The binder covered a largely helical surface of the DUF4350 domain-containing protein from Thermus, where a band of nonpolar side chains was bordered by loops and charged residues. The binder was a 78-residue minibinder that met this surface with its first two helices. All structures and binding effects described here were computed, and none was measured.

Target sequence: MLVVAPVFREEALMRAVWENVRAKRGQVILVTSFEAVRDPASYFLSLVALGAKAYLVPSWPLKPEGSFVVVDGKKGVMGPLVAGLADPEGKTREFREDEVAKWYSYGFALARSGVPFEYDAQGAALAHILRRLGFGR

Starting binder sequence: MSDDALLMRRIRIAIRIMAEDARERRAQGRPPDEASFQRAVGFFYYLHRVIKAGGGRPPLTAAEFERMMRRMMERAVG

Structure prediction before any mutation:
């Protein structure tokens, strides 16, 4: 399961992520902005605590409408509701089958360009990211 | 909102999710997922330490922090 969103405010997605994590059918990967780490409405840190892997992208390249999820590499949804953001124009939609491979590949390319948000008991990199975002000040 | 309050909110969210899973497992006669609980404790304790390193109050010990989260879990499971 791959999720690409600037924040994680949609509870239905949080529950889907947890279901995929506990099923252990593969990795759950979150690709997100630095904003998600401190956003008080975001479930992001709770999802990482529950076993999701995450990558932070310093310069977020997508509009809210470009938020997406891919499940089993075969189906997915795109639109602002994926991030739990307003969708007054109803732009949230399912992918056509022929779109999935493109967005799946894009999401992994974005993750590879990002910073791993990995818990490591000795991990200075995570502490640096957290201080940069204002934790502990 | 303080860093501690934000951390506590995120802990409560994770506890809610794990408690729902624990209730499902109990209803099925399955043991709770202790590994997932311990992963969450380790991650949130690390965040707790980072927050306290920049602040005035000393951190909880690892044992105190786990006990806090375990009491929250027991309360949420019912």
């Amino acid at each position: 399961m791959l999720v690409v969103a600037p924040v994680f405010r949609e509870e239905a997605l949080m529950r889907a992520v947890w279901e995929n994590v506990r099923a252990k059918r593969g990795q759950v990967i979150l690709v997100t902005s630095f904003e998600a780490v401190r956003d008080p409405a975001s479930y992001f840190l709770s999802l990482v605590a529950l076993g999701a892997k995450a990558y932070l992208v310093p310069s977020w390249p997508l509009k809210p409408e470009g938020s997406f999820v891919v499940v089993d590499g075969k189906k997915g949804v795109m639109g602002p509701l994926v991030a739990g953001l307003a969708d007054p124009e109803g732009k949230t939609r399912e992918f056509r089958e022929d779109e999935v491979a493109k967005w799946y590949s894009y999401g992994f390319a974005l993750a590879r360009s990002g910073v791993p948000f990995e818990y490591d008991a000795q991990g200075a990199a995570l502490a640096h990211i957290l201080r940069r975002l204002g934790f502990g000040r | 909102m303080s860093d501690d309050a934000l951390l506590m909110r995120r802990i409560r969210i994770a506890i809610r999710i794990m408690a729902e899973d624990a209730r499902e497992r109990r209803a099925q006669g399955r043991p709770p997922d202790e590994a997932s609980f311990q992963r969450a404790v380790g991650f949130f304790y690390y965040l707790h330490r980072v927050i306290k390193a920049g602040g005035g109050r000393p951190p909880l010990t690892a044992a105190e922090f786990e006990r806090m989260m375990r009491r929250m879990m027991e309360r949420a499971v019912g």

The starting design served as the first lead. The first candidate changed glycine 42 to isoleucine in binder helix 2, and its predicted binding was greatly impaired. Gly42 had only grazed target Tyr119, and the variant could not be placed on the target with confidence. A branched side chain may not have fitted there, but no reliable contacts were available to check this.

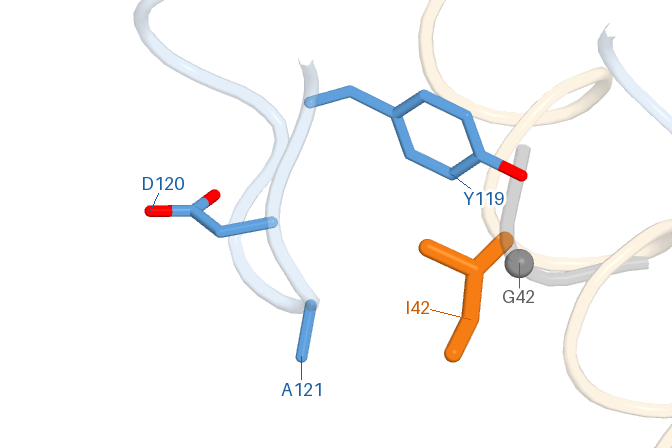
Glycine 42 to isoleucine beside target Tyr119, Asp120 and Ala121, with the old residue in gray, the new one in orange and target residues in blue. The close-ups each come from a single predicted structure, whose polar contacts are dashed; the text follows the consensus of the predictions, so the two can differ.

Changing phenylalanine 44 to tryptophan, also in helix 2, was predicted to weaken binding sharply. Phe44 rested on target Ala49, whereas the larger indole also reached target Leu45 and Ser46. Among the shifts elsewhere, binder Ala40 lost contact with target Ala49, suggesting that the extra bulk disturbed a close fit.

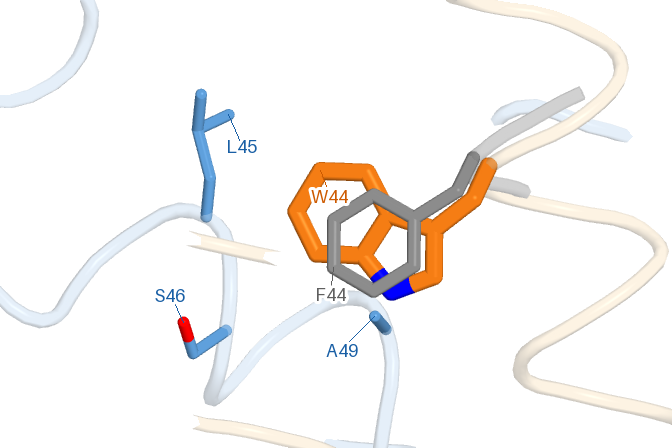
Phenylalanine 44 to tryptophan, with target Leu45, Ser46 and Ala49.

For phenylalanine 43 to tyrosine, the prediction was much worse binding. This helix 2 residue had lain among target Leu45, Val48, Ala49, Phe117 and Tyr119. Tyrosine lost target Leu45 and Phe117 and reached Leu126, while binder Ala14 and Met18 came away from target Leu50. The added hydroxyl was probably hard to accommodate in so nonpolar a site.

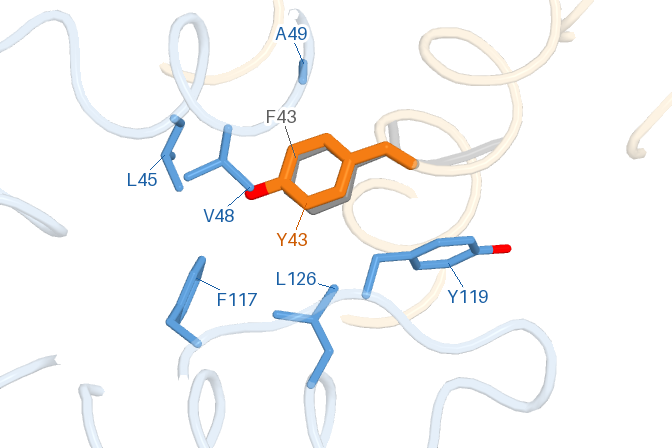
Phenylalanine 43 to tyrosine among target Leu45, Val48, Ala49, Phe117, Tyr119 and Leu126.

Predicted binding was improved in the candidate that changed isoleucine 17 to phenylalanine in helix 1. Both side chains lay against target Met14, Arg15, Trp18 and Leu50, but the backbone of Phe17 also formed a hydrogen bond to target Trp18, and binder Arg39 gained one to the backbone of target Leu50. The ring may have seated the helix better on the same patch. This candidate became the current lead.

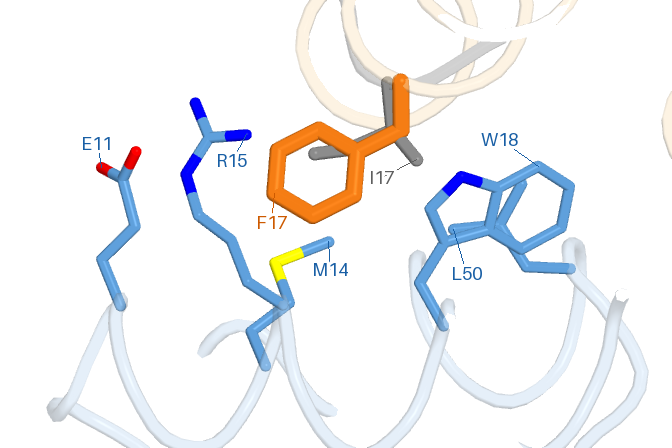
Isoleucine 17 to phenylalanine, with target Glu11, Met14, Arg15, Trp18 and Leu50.

Changing methionine 18 to glutamate, one residue along helix 1, weakened modelled binding. Glutamate still touched target Leu50, as methionine had, but the hydrogen bond between the binder's Phe17 backbone and target Trp18 disappeared. A carboxylate against leucine probably gave up water without gaining a polar partner.

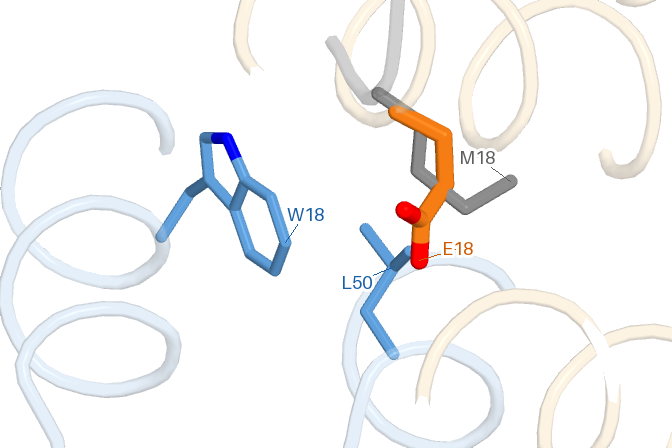
Methionine 18 to glutamate beside target Trp18 and Leu50.

For arginine 39 to isoleucine in helix 2, the computed result was far weaker binding. Arg39 had hydrogen-bonded to the backbone of target Leu50 and lain against Gly51, whereas isoleucine contacted only target Tyr119. A short side chain that branches near the backbone may have been the wrong shape for this position.

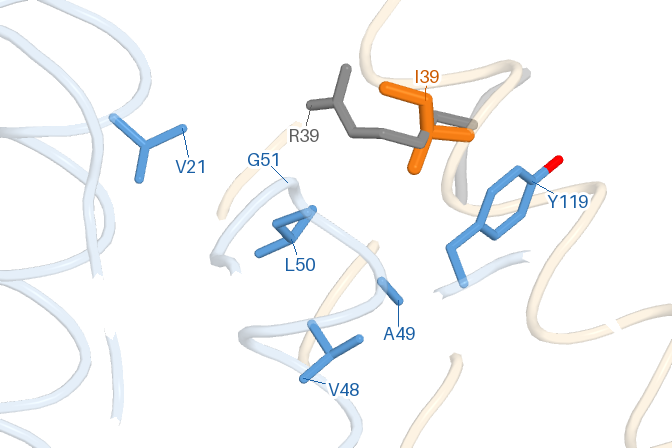
Arginine 39 to isoleucine, with target Val48, Ala49, Leu50, Gly51 and Tyr119.

With arginine 10 changed to histidine in helix 1, predicted binding was improved. Arginine's hydrogen bond to the backbone of target Asp39 was lost, while the contact with target Leu45 and the bond from the binder backbone to target Ser46 remained. Histidine added packing against target Tyr43 and hydrogen bonds to both the side chain and backbone of Ser46. Its compact, polar ring apparently suited a serine surrounded by hydrophobic residues. His10 was carried forward alongside Phe17.

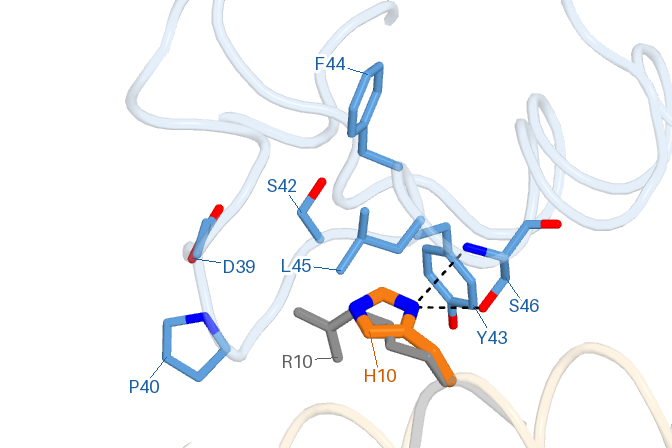
Arginine 10 to histidine, with target Asp39, Tyr43, Leu45 and Ser46.

Together, isoleucine 13 to alanine, aspartate 21 to glutamate and phenylalanine 43 to tryptophan were predicted to weaken binding. In helix 1, Ala13 kept target Tyr43 but lost Met14 and Ser46, and Glu21 preserved the salt bridge to target Arg22. In helix 2, Trp43 exchanged target Leu45 for Leu126. Lost packing or added bulk could have been responsible, but no replacement was tested alone.

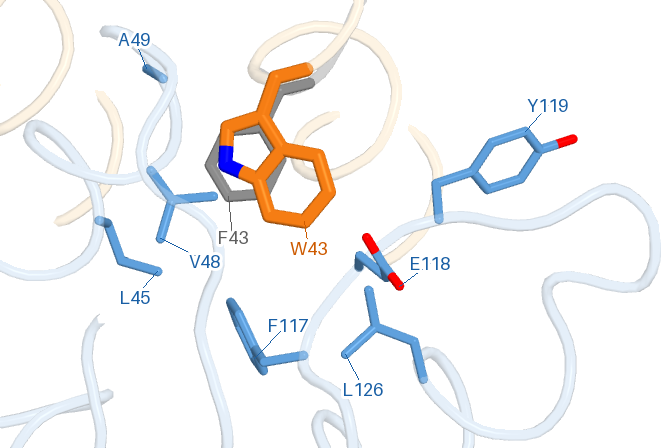
Phenylalanine 43 to tryptophan among target Leu45, Val48, Ala49, Phe117, Tyr119 and Leu126.

The prediction for leucine 6 to tryptophan, early in helix 1, was worse binding. Leu6 had touched target Arg38 and Phe135. Tryptophan kept target Phe135, reached Val37 and Leu45, and hydrogen-bonded to the Val37 backbone. However, binder Ile51 lost its contact with target Phe135, so the large ring may have made its contacts at a neighbor's expense.

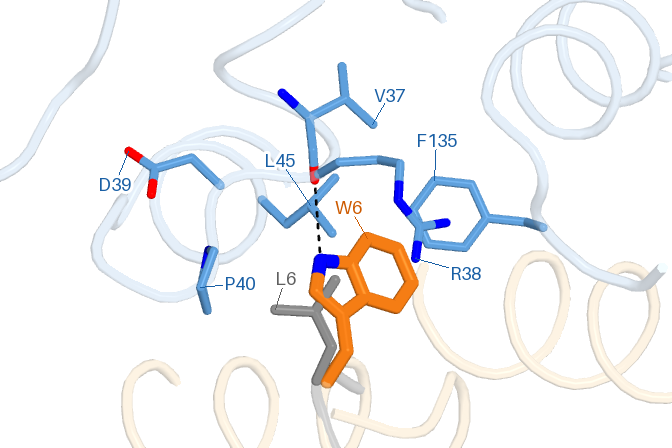
Leucine 6 to tryptophan, with target Val37, Arg38, Leu45 and Phe135.

When phenylalanine 44 to tryptophan was tried on the current lead, now carrying His10 and Phe17, modelled binding was severely impaired. The indole again spread from target Ala49 to Leu45 and Ser46. Binder Ala40 again lost target Ala49, and binder Phe43 also lost target Leu45. The same result in two backgrounds supported crowding as the cause.

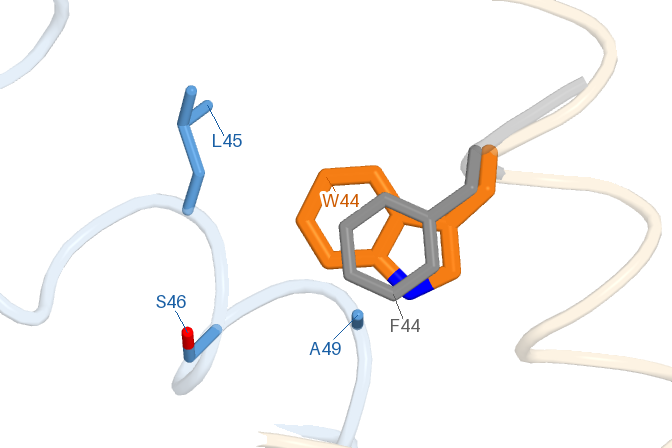
Phenylalanine 44 to tryptophan beside target Leu45, Ser46 and Ala49.

Changing tyrosine 46 to leucine in helix 2 had little effect on predicted binding, and the current lead was kept. Leucine retained target Tyr119 and Leu126 and touched Gly123, but gave up packing against target Ala127 and Leu130 and hydrogen bonds to the Gly123 and Ala127 backbones. Those interactions either contributed little or were offset as binder Phe43 reached target Leu126 and binder Val50 reached target Phe135.

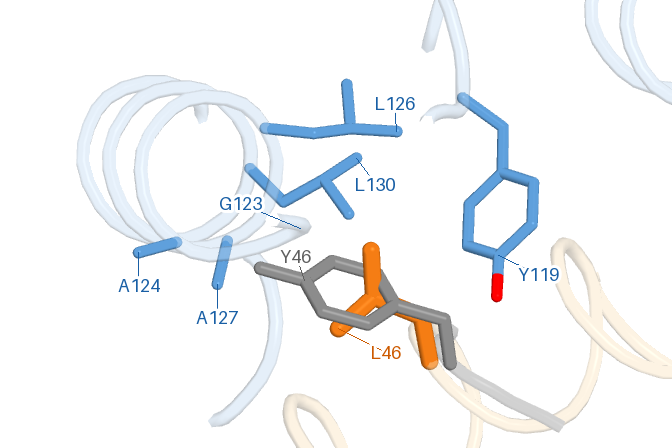
Tyrosine 46 to leucine, with target Tyr119, Gly123, Leu126, Ala127 and Leu130.

For arginine 9 to phenylalanine, methionine 18 to glutamate and phenylalanine 44 to asparagine combined, the expectation was much worse binding. In helix 1, Arg9 had hydrogen-bonded to the backbone of the target loop at Pro40, Ala41 and Ser42, whereas phenylalanine merely brushed Pro40. Glu18 again put a charge against target Leu50, and Asn44 scarcely reached target Ala49. Glu18 had been unfavorable alone in an earlier lead, but each replacement's share here could not be separated.

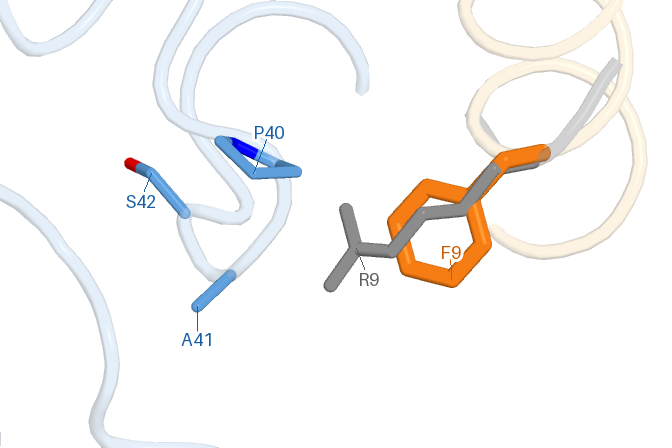
Arginine 9 to phenylalanine beside target Pro40, Ala41 and Ser42.

A candidate combining aspartate 3 to tryptophan, arginine 9 to histidine and arginine 39 to isoleucine was impaired in predicted binding. At the start of helix 1, Trp3 gave up the salt bridge to target Arg38 and instead packed against target Arg38, Leu133, Gly134 and Phe135. His9 lost the hydrogen bonds to the target loop, and Ile39 left target Gly51 for a glancing contact with Ala49. The lost polar interactions may have mattered, although the contacts did not explain why the decline was smaller than with Ile39 alone in an earlier lead.

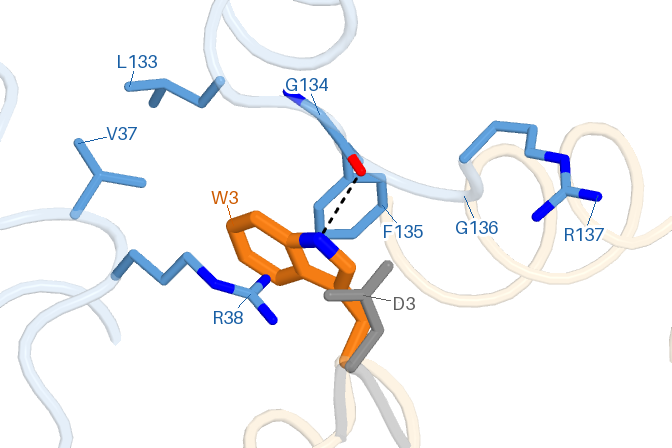
Aspartate 3 to tryptophan, with target Arg38, Leu133, Gly134, Phe135 and Gly136.

Changing serine 36 to threonine in helix 2 left computed binding about the same. Serine had no lasting contact with the target, whereas threonine lay against target Trp18 and Leu50 and hydrogen-bonded to Lys24. Binder Ile13 and Phe17 both lost target Met14, which may have cancelled the gain. The current lead was retained.

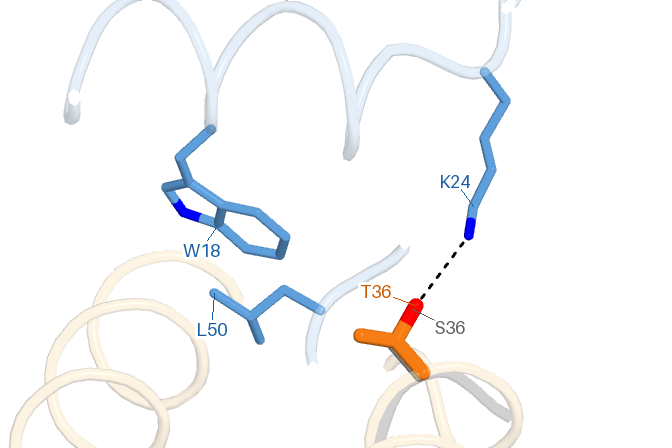
Serine 36 to threonine, with target Trp18, Lys24 and Leu50.

For phenylalanine 17 to leucine, serine 36 to threonine and tyrosine 46 to leucine together, the prediction was better binding. Leu17 kept target Met14, Trp18 and Leu50, along with its backbone hydrogen bond to Trp18, but no longer touched the target's charged Glu11 and Arg15. Thr36 and Leu46 made the same contacts as when each had been tried singly with little effect. The smaller residue at position 17 may have shared the patch more comfortably with Thr36, but Leu17 was never tested alone, so the gain belonged to the combination. All three replacements entered the current lead.

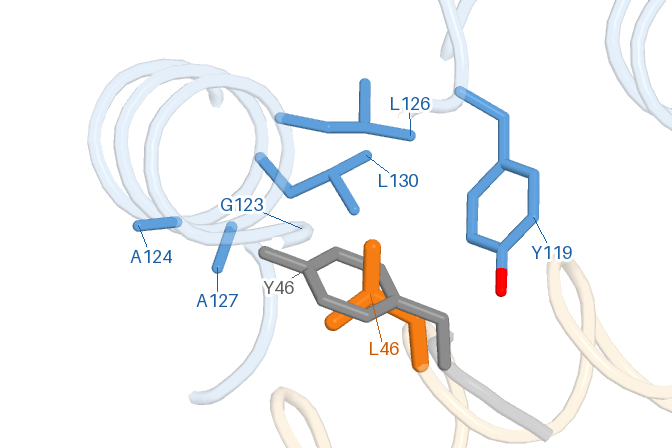
Tyrosine 46 to leucine beside target Tyr119, Gly123, Leu126, Ala127 and Leu130.

In the candidate that changed phenylalanine 43 to methionine, predicted binding was essentially unchanged, and Phe43 stayed. Methionine kept target Val48, Ala49, Tyr119 and Leu126 but lost Leu45 and Phe117. Tyrosine had lost the same contacts in the starting design and fared far worse, suggesting that a nonpolar side chain able to fit the site mattered more than those particular contacts.

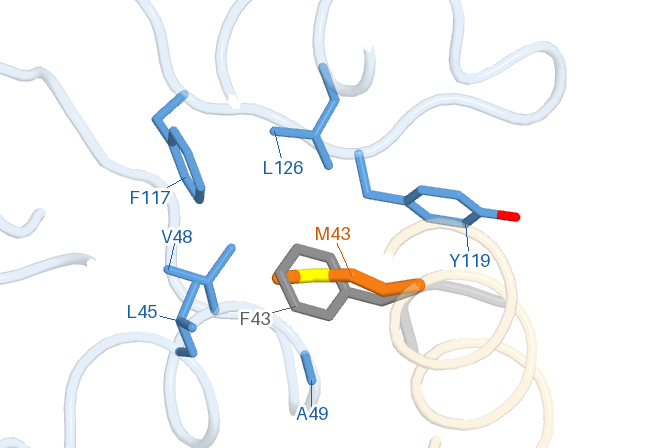
Phenylalanine 43 to methionine among target Leu45, Val48, Ala49, Phe117, Tyr119 and Leu126.

Changing leucine 46 to alanine had no appreciable effect on modelled binding and was not carried forward. Leucine had covered target Tyr119, Gly123 and Leu126, whereas alanine only skimmed Leu126. Binder Ala40 gained a hydrogen bond between its backbone and that of target Ala49. Together with the earlier change from tyrosine, this implied that side-chain size at position 46 counted for little.

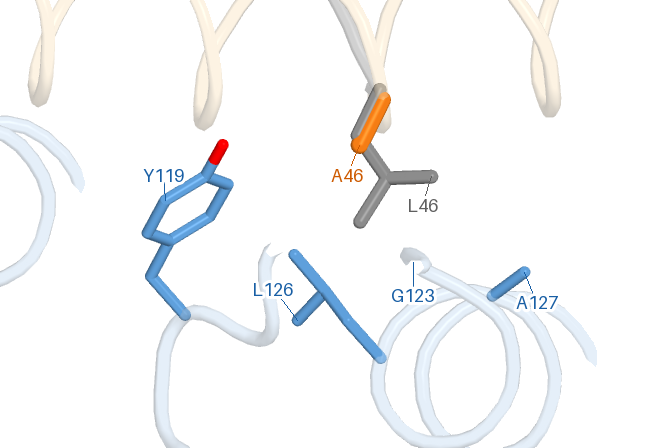
Leucine 46 to alanine, with target Tyr119, Gly123, Leu126 and Ala127.

For arginine 39 to tyrosine, the computed result was little or no change, and the current lead stood. Arginine had touched target Gly51 and hydrogen-bonded to the Val48 backbone, whereas tyrosine lay against target Ala49 and Tyr119. Binder Asp33 and Thr36 lost their polar links to target Lys24. Arginine was thus not essential in this background, and the ring's packing may have compensated in a way that the shorter isoleucine could not.

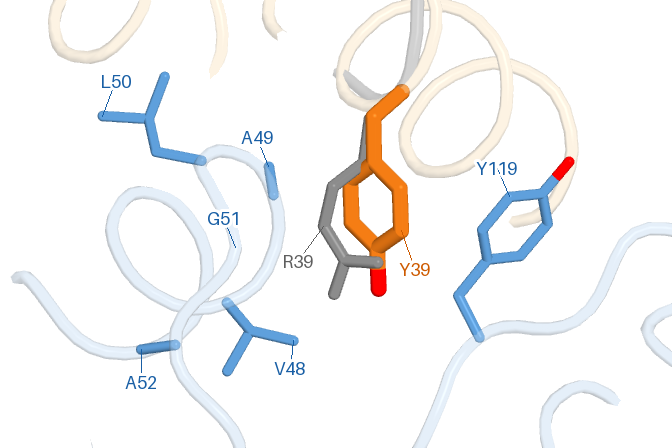
Arginine 39 to tyrosine, with target Val48, Ala49, Gly51 and Tyr119.

The best design overall differed from the start by arginine 10 to histidine, isoleucine 17 to leucine, serine 36 to threonine and tyrosine 46 to leucine. It was predicted to bind far better than the starting design, and its interface was modelled with confidence.

Final binder sequence: MSDDALLMRHIRIAIRLMAEDARERRAQGRPPDEATFQRAVGFFYLLHRVIKAGGGRPPLTAAEFERMMRRMMERAVG

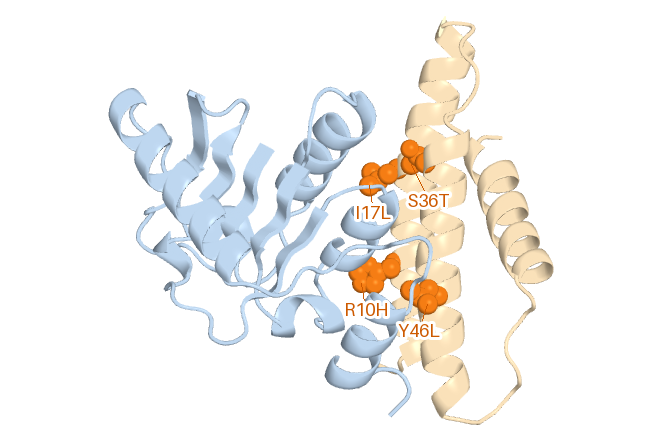
The whole final complex, with the target in pale blue, the binder in pale orange and the side chains that differ from the start as orange spheres.

Overall, the predictions favored a binder that covered target Trp18, Leu45, Val48, Ala49 and Leu50 with well-fitted, mostly nonpolar side chains. On binder helix 1, they favored histidine at position 10 to hydrogen-bond with target Ser46, phenylalanine or leucine at 17, and methionine over glutamate at 18. Leu17 was assessed only alongside Thr36 and Leu46, the combination that ranked highest. On helix 2, they favored glycine at 42, phenylalanine or methionine at 43, and phenylalanine at 44. Position 39 accepted arginine or tyrosine, and position 46 tolerated tyrosine, leucine or alanine.

Around this core, the best design kept binder Arg9 against the target loop at Pro40 to Ser42, and salt bridges from binder Asp3, Glu20 and Asp21 to target Arg38, Arg15 and Arg22, respectively, although their separate contributions were not isolated. The predictions disfavored tryptophan at binder positions 6 and 44, isoleucine at 39 and 42, a carboxylate at 18 and a tyrosine hydroxyl at 43. Matching the size and polarity of each site appeared to matter more than reaching additional target residues.